The target was a bacterial protein annotated as containing an MXAN-0049 immunity domain. Its binding site spread across helices, strands and loops, mixing acidic and basic side chains with aliphatic and aromatic ones. The binder was a 64-residue minibinder. Every structure and outcome described here came from computation, and no binding was measured.

Target sequence: MKNNRYFELYEKYKRDVNFVFDEESNGLTGVDLREGKIYNFEEPVRYTVDKLDSYIDSYDILPTIGGILVSEKLKKQFNDLSNKDLSFFPSIIYDEKGNSNNNFYFVSILNIVSCMDIEKSVIEKTRYGTTKIKKLIFKPNCLGEHLIVRMKEHDSYIIVSEEFKKRCEDSKLKGVEFIEEGDSIYTNI

Starting binder: RRERRRRIKRMVLKSARDGEPNAQKLLERRGIDVEEVEEKSDAEIDAYVDELDANGGPLDSLFV

Computed backbone of the complex, before any changes:
Amino acid sequence: MKNNRYFELYEKYKRDVNFVFDEESNGLTGVDLREGKIYNFEEPVRYTVDKLDSYIDSYDILPTIGGILVSEKLKKQFNDLSNKDLSFFPSIIYDEKGNSNNNFYFVSILNIVSCMDIEKSVIEKTRYGTTKIKKLIFKPNCLGEHLIVRMKEHDSYIIVSEEFKKRCEDSKLKGVEFIEEGDSIYTNI
Amino acid sequence: RRERRRRIKRMVLKSARDGEPNAQKLLERRGIDVEEVEEKSDAEIDAYVDELDANGGPLDSLFV
Repeated sequence: MKNNRYFELYEKYKRDVNFVFDEESNGLTGVDLREGKIYNFEEPVRYTVDKLDSYIDSYDILPTIGGILVSEKLKKQFNDLSNKDLSFFPSIIYDEKGNSNNNFYFVSILNIVSCMDIEKSVIEKTRYGTTKIKKLIFKPNCLGEHLIVRMKEHDSYIIVSEEFKKRCEDSKLKGVEFIEEGDSIYTNI
Repeated sequence: RRERRRRIKRMVLKSARDGEPNAQKLLERRGIDVEEVEEKSDAEIDAYVDELDANGGPLDSLFV
């Protein structure tokens, strides 16, 4: 029975901003964050932004560069995935005025899974070997029992199952968006 | 504070070079040619960060 649908996960926020992982403060690079590890930070994971909006706490996922930030509400919906598909750790966001927000959790996605149908997908390679995905088609049943993974063919891509999507929708999580197979944030959005 | 902003610009450019969607989307919205960034070495990224820092540019408002 071939009823598995998969989606690329992305974030939508009220204004065009990104919360940036603070590599120096945290002692990790963006590459490190894509390795599927459980991290033991000694202090909350630090992010920076220009301004902490008054409405930030209404969101359940934030647009980030480096890592993933989620609300406690989202974390609770996926507690059964703790130390299986996901690990959660406290975070703190600072803005340029020195205000802070510690209501979000840093998330590590623990599994890197081959998801791409190479024959049906369209890719290019950069001079440094980075894969550019022009069209993404998934292999049947590629996630198996996992609900959320990093894609082995390009580990900056986060792929989720239909069950993951359903939980987000049933809980009315805000800021979580899903890209259908064959669509791309670069081609339509 | 100035050094922090430089490090953030470097991270954004390296993330975009590595194909991170949010970083690439940010560069495109700011008029930076993602394909040019994808072909830069670490030294070329550092030089570009220096240029942006000295002259001002599209990444001055990373956190609009």

In the starting model, the binder's first helix lay against target Val20, Phe21, Glu23, Glu24 and Ile65. Its second helix reached target Asp16, Ser156, Tyr157 and Tyr186, its third met the stretch from Thr126 to Lys132, and its tail rested by Asp50. Each trial made one change to the template, meaning the best design up to that point, and was judged against it.

The first trial, Leu26Gln in the second helix, ranked far lower than the starting design. The leucine had only grazed target Asn18 and Ile65, yet the glutamine variant could not be placed on the target with confidence. So little contact hardly explained the loss. Leucine may have supported the binder's own helical packing, a role that suits a polar amide poorly. The template was unchanged.

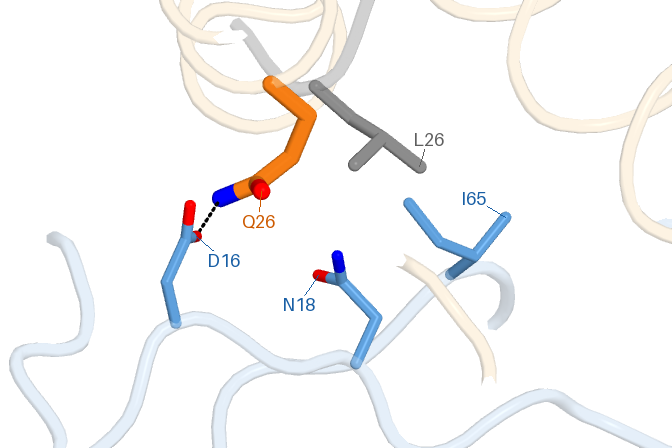
Leu26Gln with target Asp16, Asn18 and Ile65; in the close-ups the old side chain is gray, the new one orange and the target's residues blue. Dashes in these pictures mark polar contacts in a single prediction; the text follows the consensus of the predictions, so the two can differ.

Arg29Pro, further along the same helix, was predicted to be severely damaging and was dropped. The arginine had lain against target Asp16 and formed a salt bridge with it, whereas proline kept no consistent contact. Binder Val12 and Glu20 also lost their packing on target Ile65, although Leu26 gained some. Proline lacks both a charge and the backbone NH that a helix needs, so the change probably cost an ion pair and disturbed the helix as well.

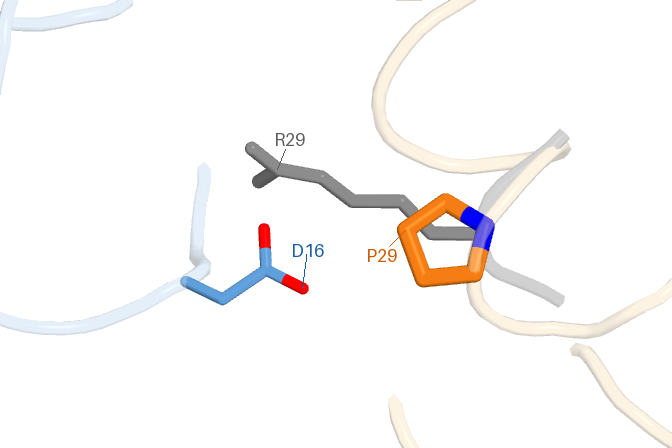
Arg29Pro with target Asp16.

For Lys40Leu, in the loop after the third helix, the predicted effect was strongly negative. The lysine had merely brushed target Tyr128, and with leucine no reliable binding arrangement emerged. The contacts offered no explanation, though a hydrophobic side chain may have been ill suited to this loop. The starting design remained the template.

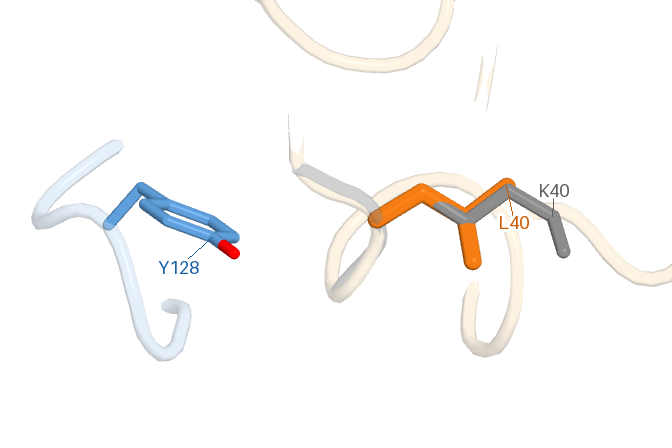
Lys40Leu with target Tyr128, the variant laid onto the earlier design's pose.

Arg4Glu reversed a charge in the first helix and ranked higher. The arginine had made only marginal contact with target Thr48, and the glutamate sat near target Asp22, a pairing that would ordinarily repel. The gains appeared elsewhere: binder Glu20 formed a salt bridge with target Arg34 and binder Phe63 packed against Thr48, while binder Val12 left Ile65. One possibility was that an acid relieved repulsion within this arginine-rich helix. The variant became the template.

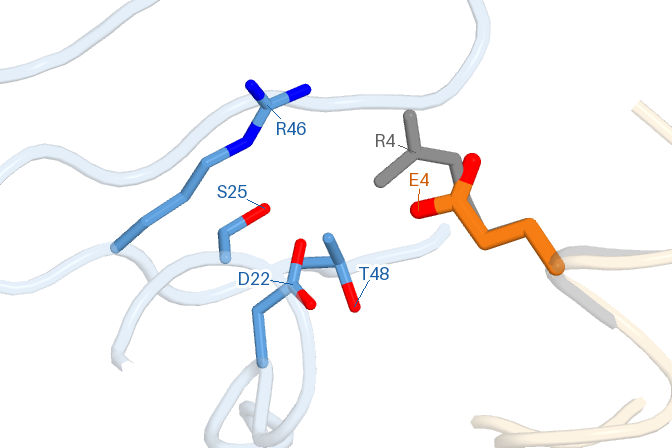
Arg4Glu with target Asp22, Ser25, Arg46 and Thr48.

Glu38Gln, in the third helix, was predicted to be deleterious. The glutamate had packed against target Thr126 and Lys132 and paired with the lysine's charge. Glutamine, similar in size but neutral, kept only the Thr126 contact. Binder Val12 returned to Ile65, but Phe63 came away from target Thr48, Val49 and Asp50. The comparison suggested that the negative charge mattered here, and Glu38 was retained.

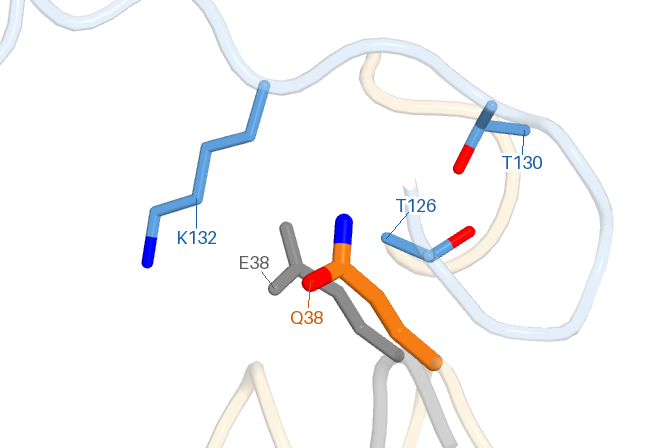
Glu38Gln with target Thr126, Thr130 and Lys132.

Glu20Asp, in the loop between the first two helices, ranked worse and was set aside. Glutamate had bridged to target Arg34 and hydrogen-bonded to the backbone of Gly66. Aspartate made neither interaction and only skimmed target Thr64, Ile65, Gly66 and Ser156. It carried the same charge but, being one methylene shorter, apparently could not deliver it to the same partners.

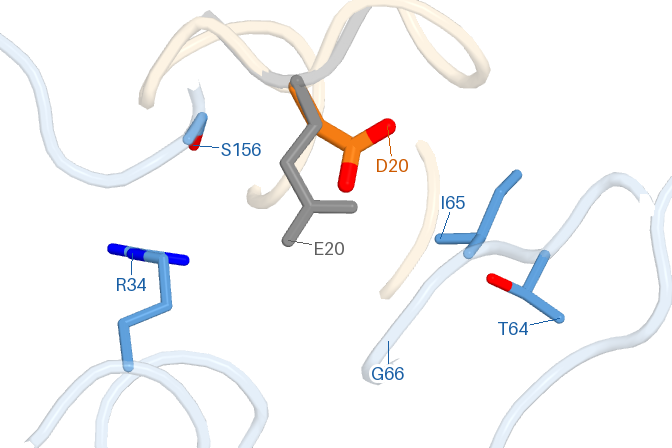
Glu20Asp with target Arg34, Thr64, Ile65, Gly66 and Ser156.

At the same position, Glu20Lys ranked far worse than the template. The model no longer settled on a trustworthy complex. Lysine had ample length, but its ammonium group could neither pair with target Arg34 nor accept a hydrogen bond. Taken with the aspartate result, this implied that the position needed both the charge and the reach of glutamate, which stayed.

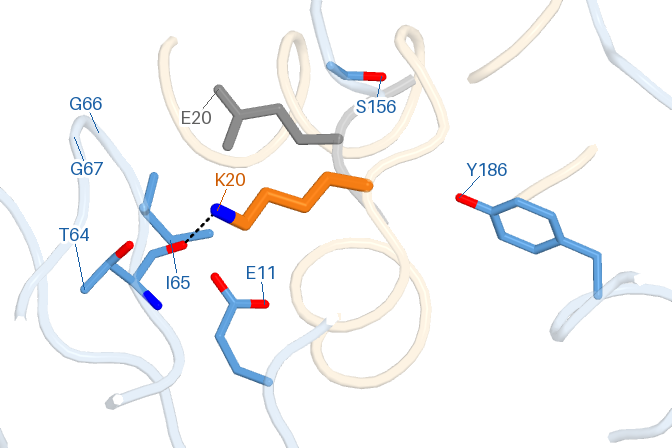
Glu20Lys with target Glu11, Thr64, Ile65, Gly66, Gly67, Ser156 and Tyr186.

Gly19Thr, next door in that loop, was predicted to be highly deleterious. Glycine had lightly touched target Thr130, His154 and Ser156, and the threonine variant's placement was uncertain. Glycine can adopt backbone angles that are costly for a β-branched residue, and it takes up very little room. Either property could have mattered in this turn, and the glycine was kept.

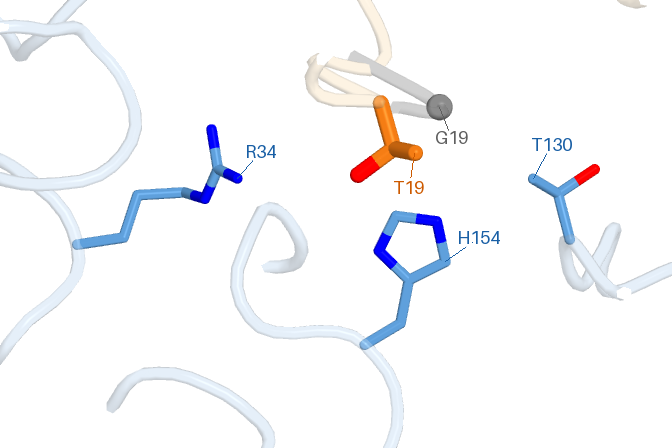
Gly19Thr with target Arg34, Thr130 and His154.

At the binder's C-terminus, Val64Pro had a negative predicted effect and was not adopted. Valine had been in loose contact with target Arg15, Asp16, Val17 and Asp50, and proline stayed loosely near all but Arg15. Neighbouring Phe63, however, lost its packing on target Thr48. The proline ring may have constrained the tail in a way that displaced the phenylalanine.

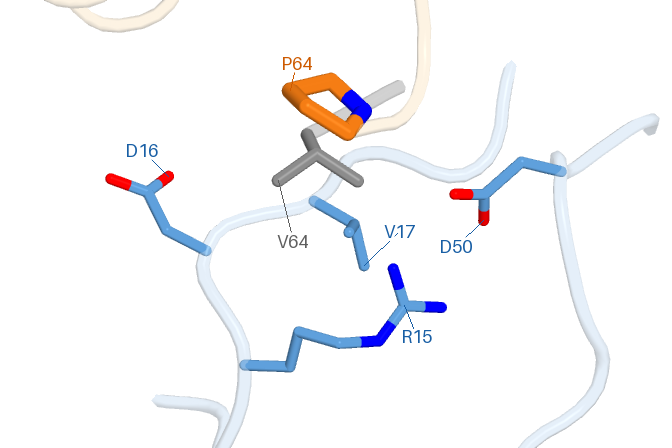
Val64Pro with target Arg15, Asp16, Val17 and Asp50.

Pro21Lys, at the start of the second helix, was predicted to be beneficial. In the template, proline had scarcely reached target Ser156. Lysine formed a salt bridge with target Glu8, packed against Tyr157 and Ile185, and hydrogen-bonded to Ser156 through its backbone. It seemed to suit the site because its methylenes could lie on nonpolar surface while its charged tip reached an acid.

The first helix also traded partners. Binder Arg7 paired with target Asp22, Ile8 packed on Thr48, and Met11 left Phe21 and Ile65 while gaining Asp22. Binder Asp18 lost its salt bridge to Arg34. The new template carried Arg4Glu + Pro21Lys.

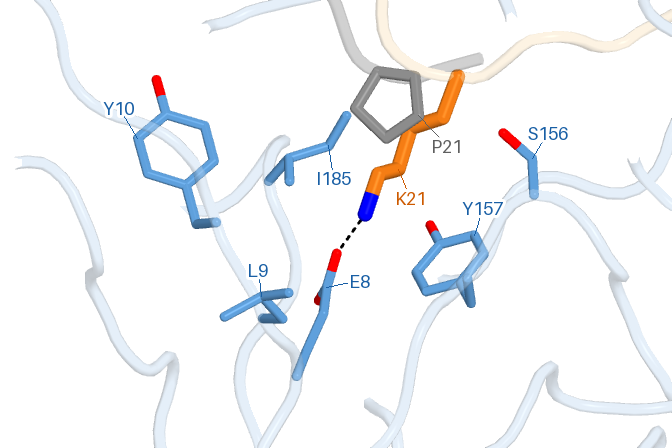
Pro21Lys with target Glu8, Leu9, Tyr10, Ser156, Tyr157 and Ile185.

Phe63Gln, in the tail, ranked lower. The aromatic ring had rested against target Asp50, but glutamine found no lasting partner. The backbone hydrogen bond from binder Val64 to Asp50 disappeared too, as did the packing of binder Ile8 on Thr48 and Leu26 on Asn18. A broad, rigid ring probably seated the tail better than a flexible amide could, and Phe63 remained.

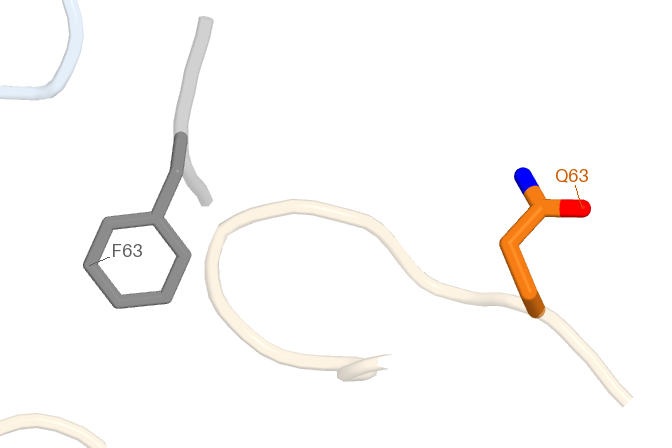
Phe63Gln, with the old binder laid onto the new pose and no target residue close enough to be drawn.

Glu35Asp shortened an acid in the third helix and was predicted to be neutral. Glutamate had packed against target Thr126 and formed a salt bridge with Arg127. Aspartate gave up the bridge but lay against both Thr126 and Tyr128. The ion pair was apparently dispensable, or the added packing made up for it. With nothing gained overall, the template stood.

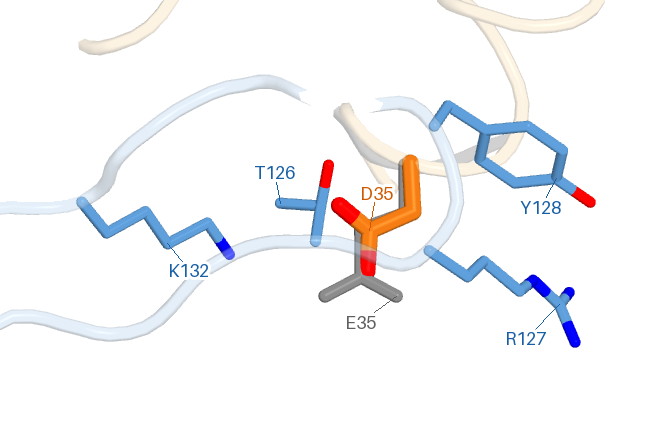
Glu35Asp with target Thr126, Arg127, Tyr128 and Lys132.

Glu35His was predicted to be tolerated, ranking about level with the template. Histidine exchanged the contacts with target Thr126 and Arg127 for packing on Tyr128. Binder Val12 and Glu20 gained contacts with target Val20 and Ile65, respectively, while binder Asn22 lost its hydrogen bond to Glu11 and Lys25 left Ile185. Position 35 therefore seemed not to require a negative charge, although the glutamate was left in place.

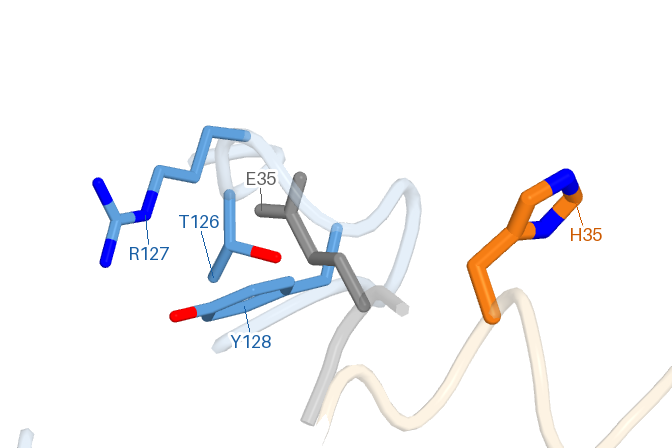
Glu35His with target Thr126, Arg127 and Tyr128.

Glu36Ile, the adjacent residue in that helix, was predicted to be advantageous. Neither side chain made sustained contact with the target. Elsewhere, binder Arg10 gained a salt bridge to target Glu24, Met11 packed against that same residue, and Glu20 packed on Ile65, while Leu26 lost Asn18. The benefit was presumably indirect, perhaps arising from removal of a charge in an acidic stretch of the binder, but the contacts did not reveal its cause. The change joined Arg4Glu + Pro21Lys in the template.

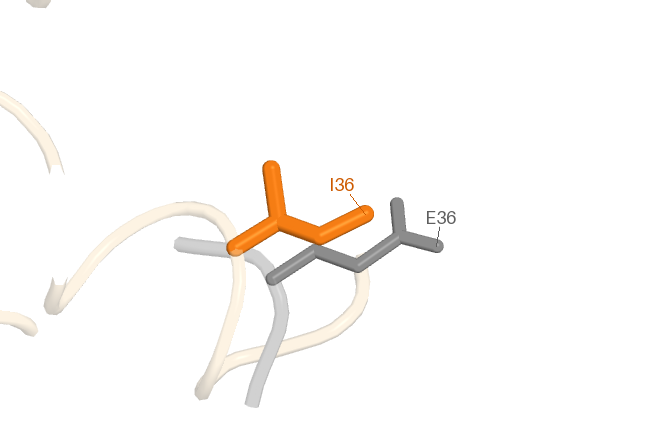
Glu36Ile, with no target residue close enough to be drawn.

Met11Gln, in the first helix, ranked worse and was discarded. Methionine had stretched along target Asp22, Glu23 and Glu24. Glutamine hydrogen-bonded to the backbone of Phe21 and Glu23 but packed only against Glu23. Binder Arg10 lost its bridge to Glu24, Phe63 moved from Asp50 to Glu96, and Ile8 gained target Val20. The new hydrogen bonds seemed not to repay the lost packing and the cost of desolvating an amide. Even an acidic segment offers nonpolar carbon for a methionine to cover.

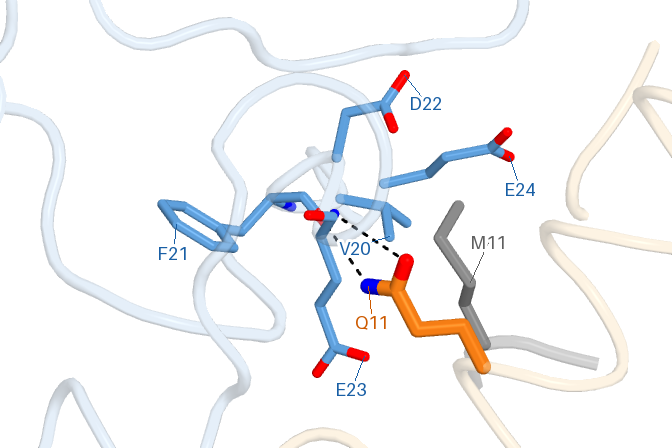
Met11Gln with target Val20, Phe21, Asp22, Glu23 and Glu24.

The best design overall was Arg4Glu + Pro21Lys + Glu36Ile. It ranked far higher than the starting binder, and its interface was predicted with confidence.

Final binder: RREERRRIKRMVLKSARDGEKNAQKLLERRGIDVEIVEEKSDAEIDAYVDELDANGGPLDSLFV

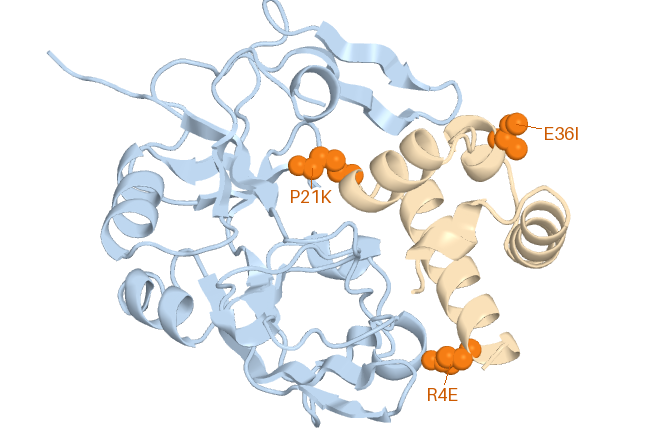
The whole final complex, with the target in pale blue, the binder in pale orange and the side chains that differ from the start as orange spheres.

Against this target, the predictions favored a long basic side chain at binder position 21, reaching target Glu8 while packing on Tyr157. They preferred methionine to glutamine at 11, along target Asp22 to Glu24, and phenylalanine to glutamine at 63, beside Asp50. Glutamate was favored at 20 and 38, although in the final model these had given up their earlier salt bridges: Glu20 packed on target Ile65, and Glu38 hydrogen-bonded to Thr126 and Thr130. Around these positions, binder Arg5, Arg7, Arg10 and Arg30 paired with target acids, Val12 and Ala23 covered Ile65, and Glu28 paired with Lys132, though none was tested individually.

Residues with little or no target contact also counted. The predictions favored glutamate at 4 and isoleucine at 36, and keeping Gly19, Leu26 and Lys40, whereas position 35 accepted aspartate or histidine. They argued against proline at 29 or 64, shortening or reversing the acid at 20, neutralizing the acid at 38, and replacing the nonpolar side chains at 11, 26 or 63 with a polar amide.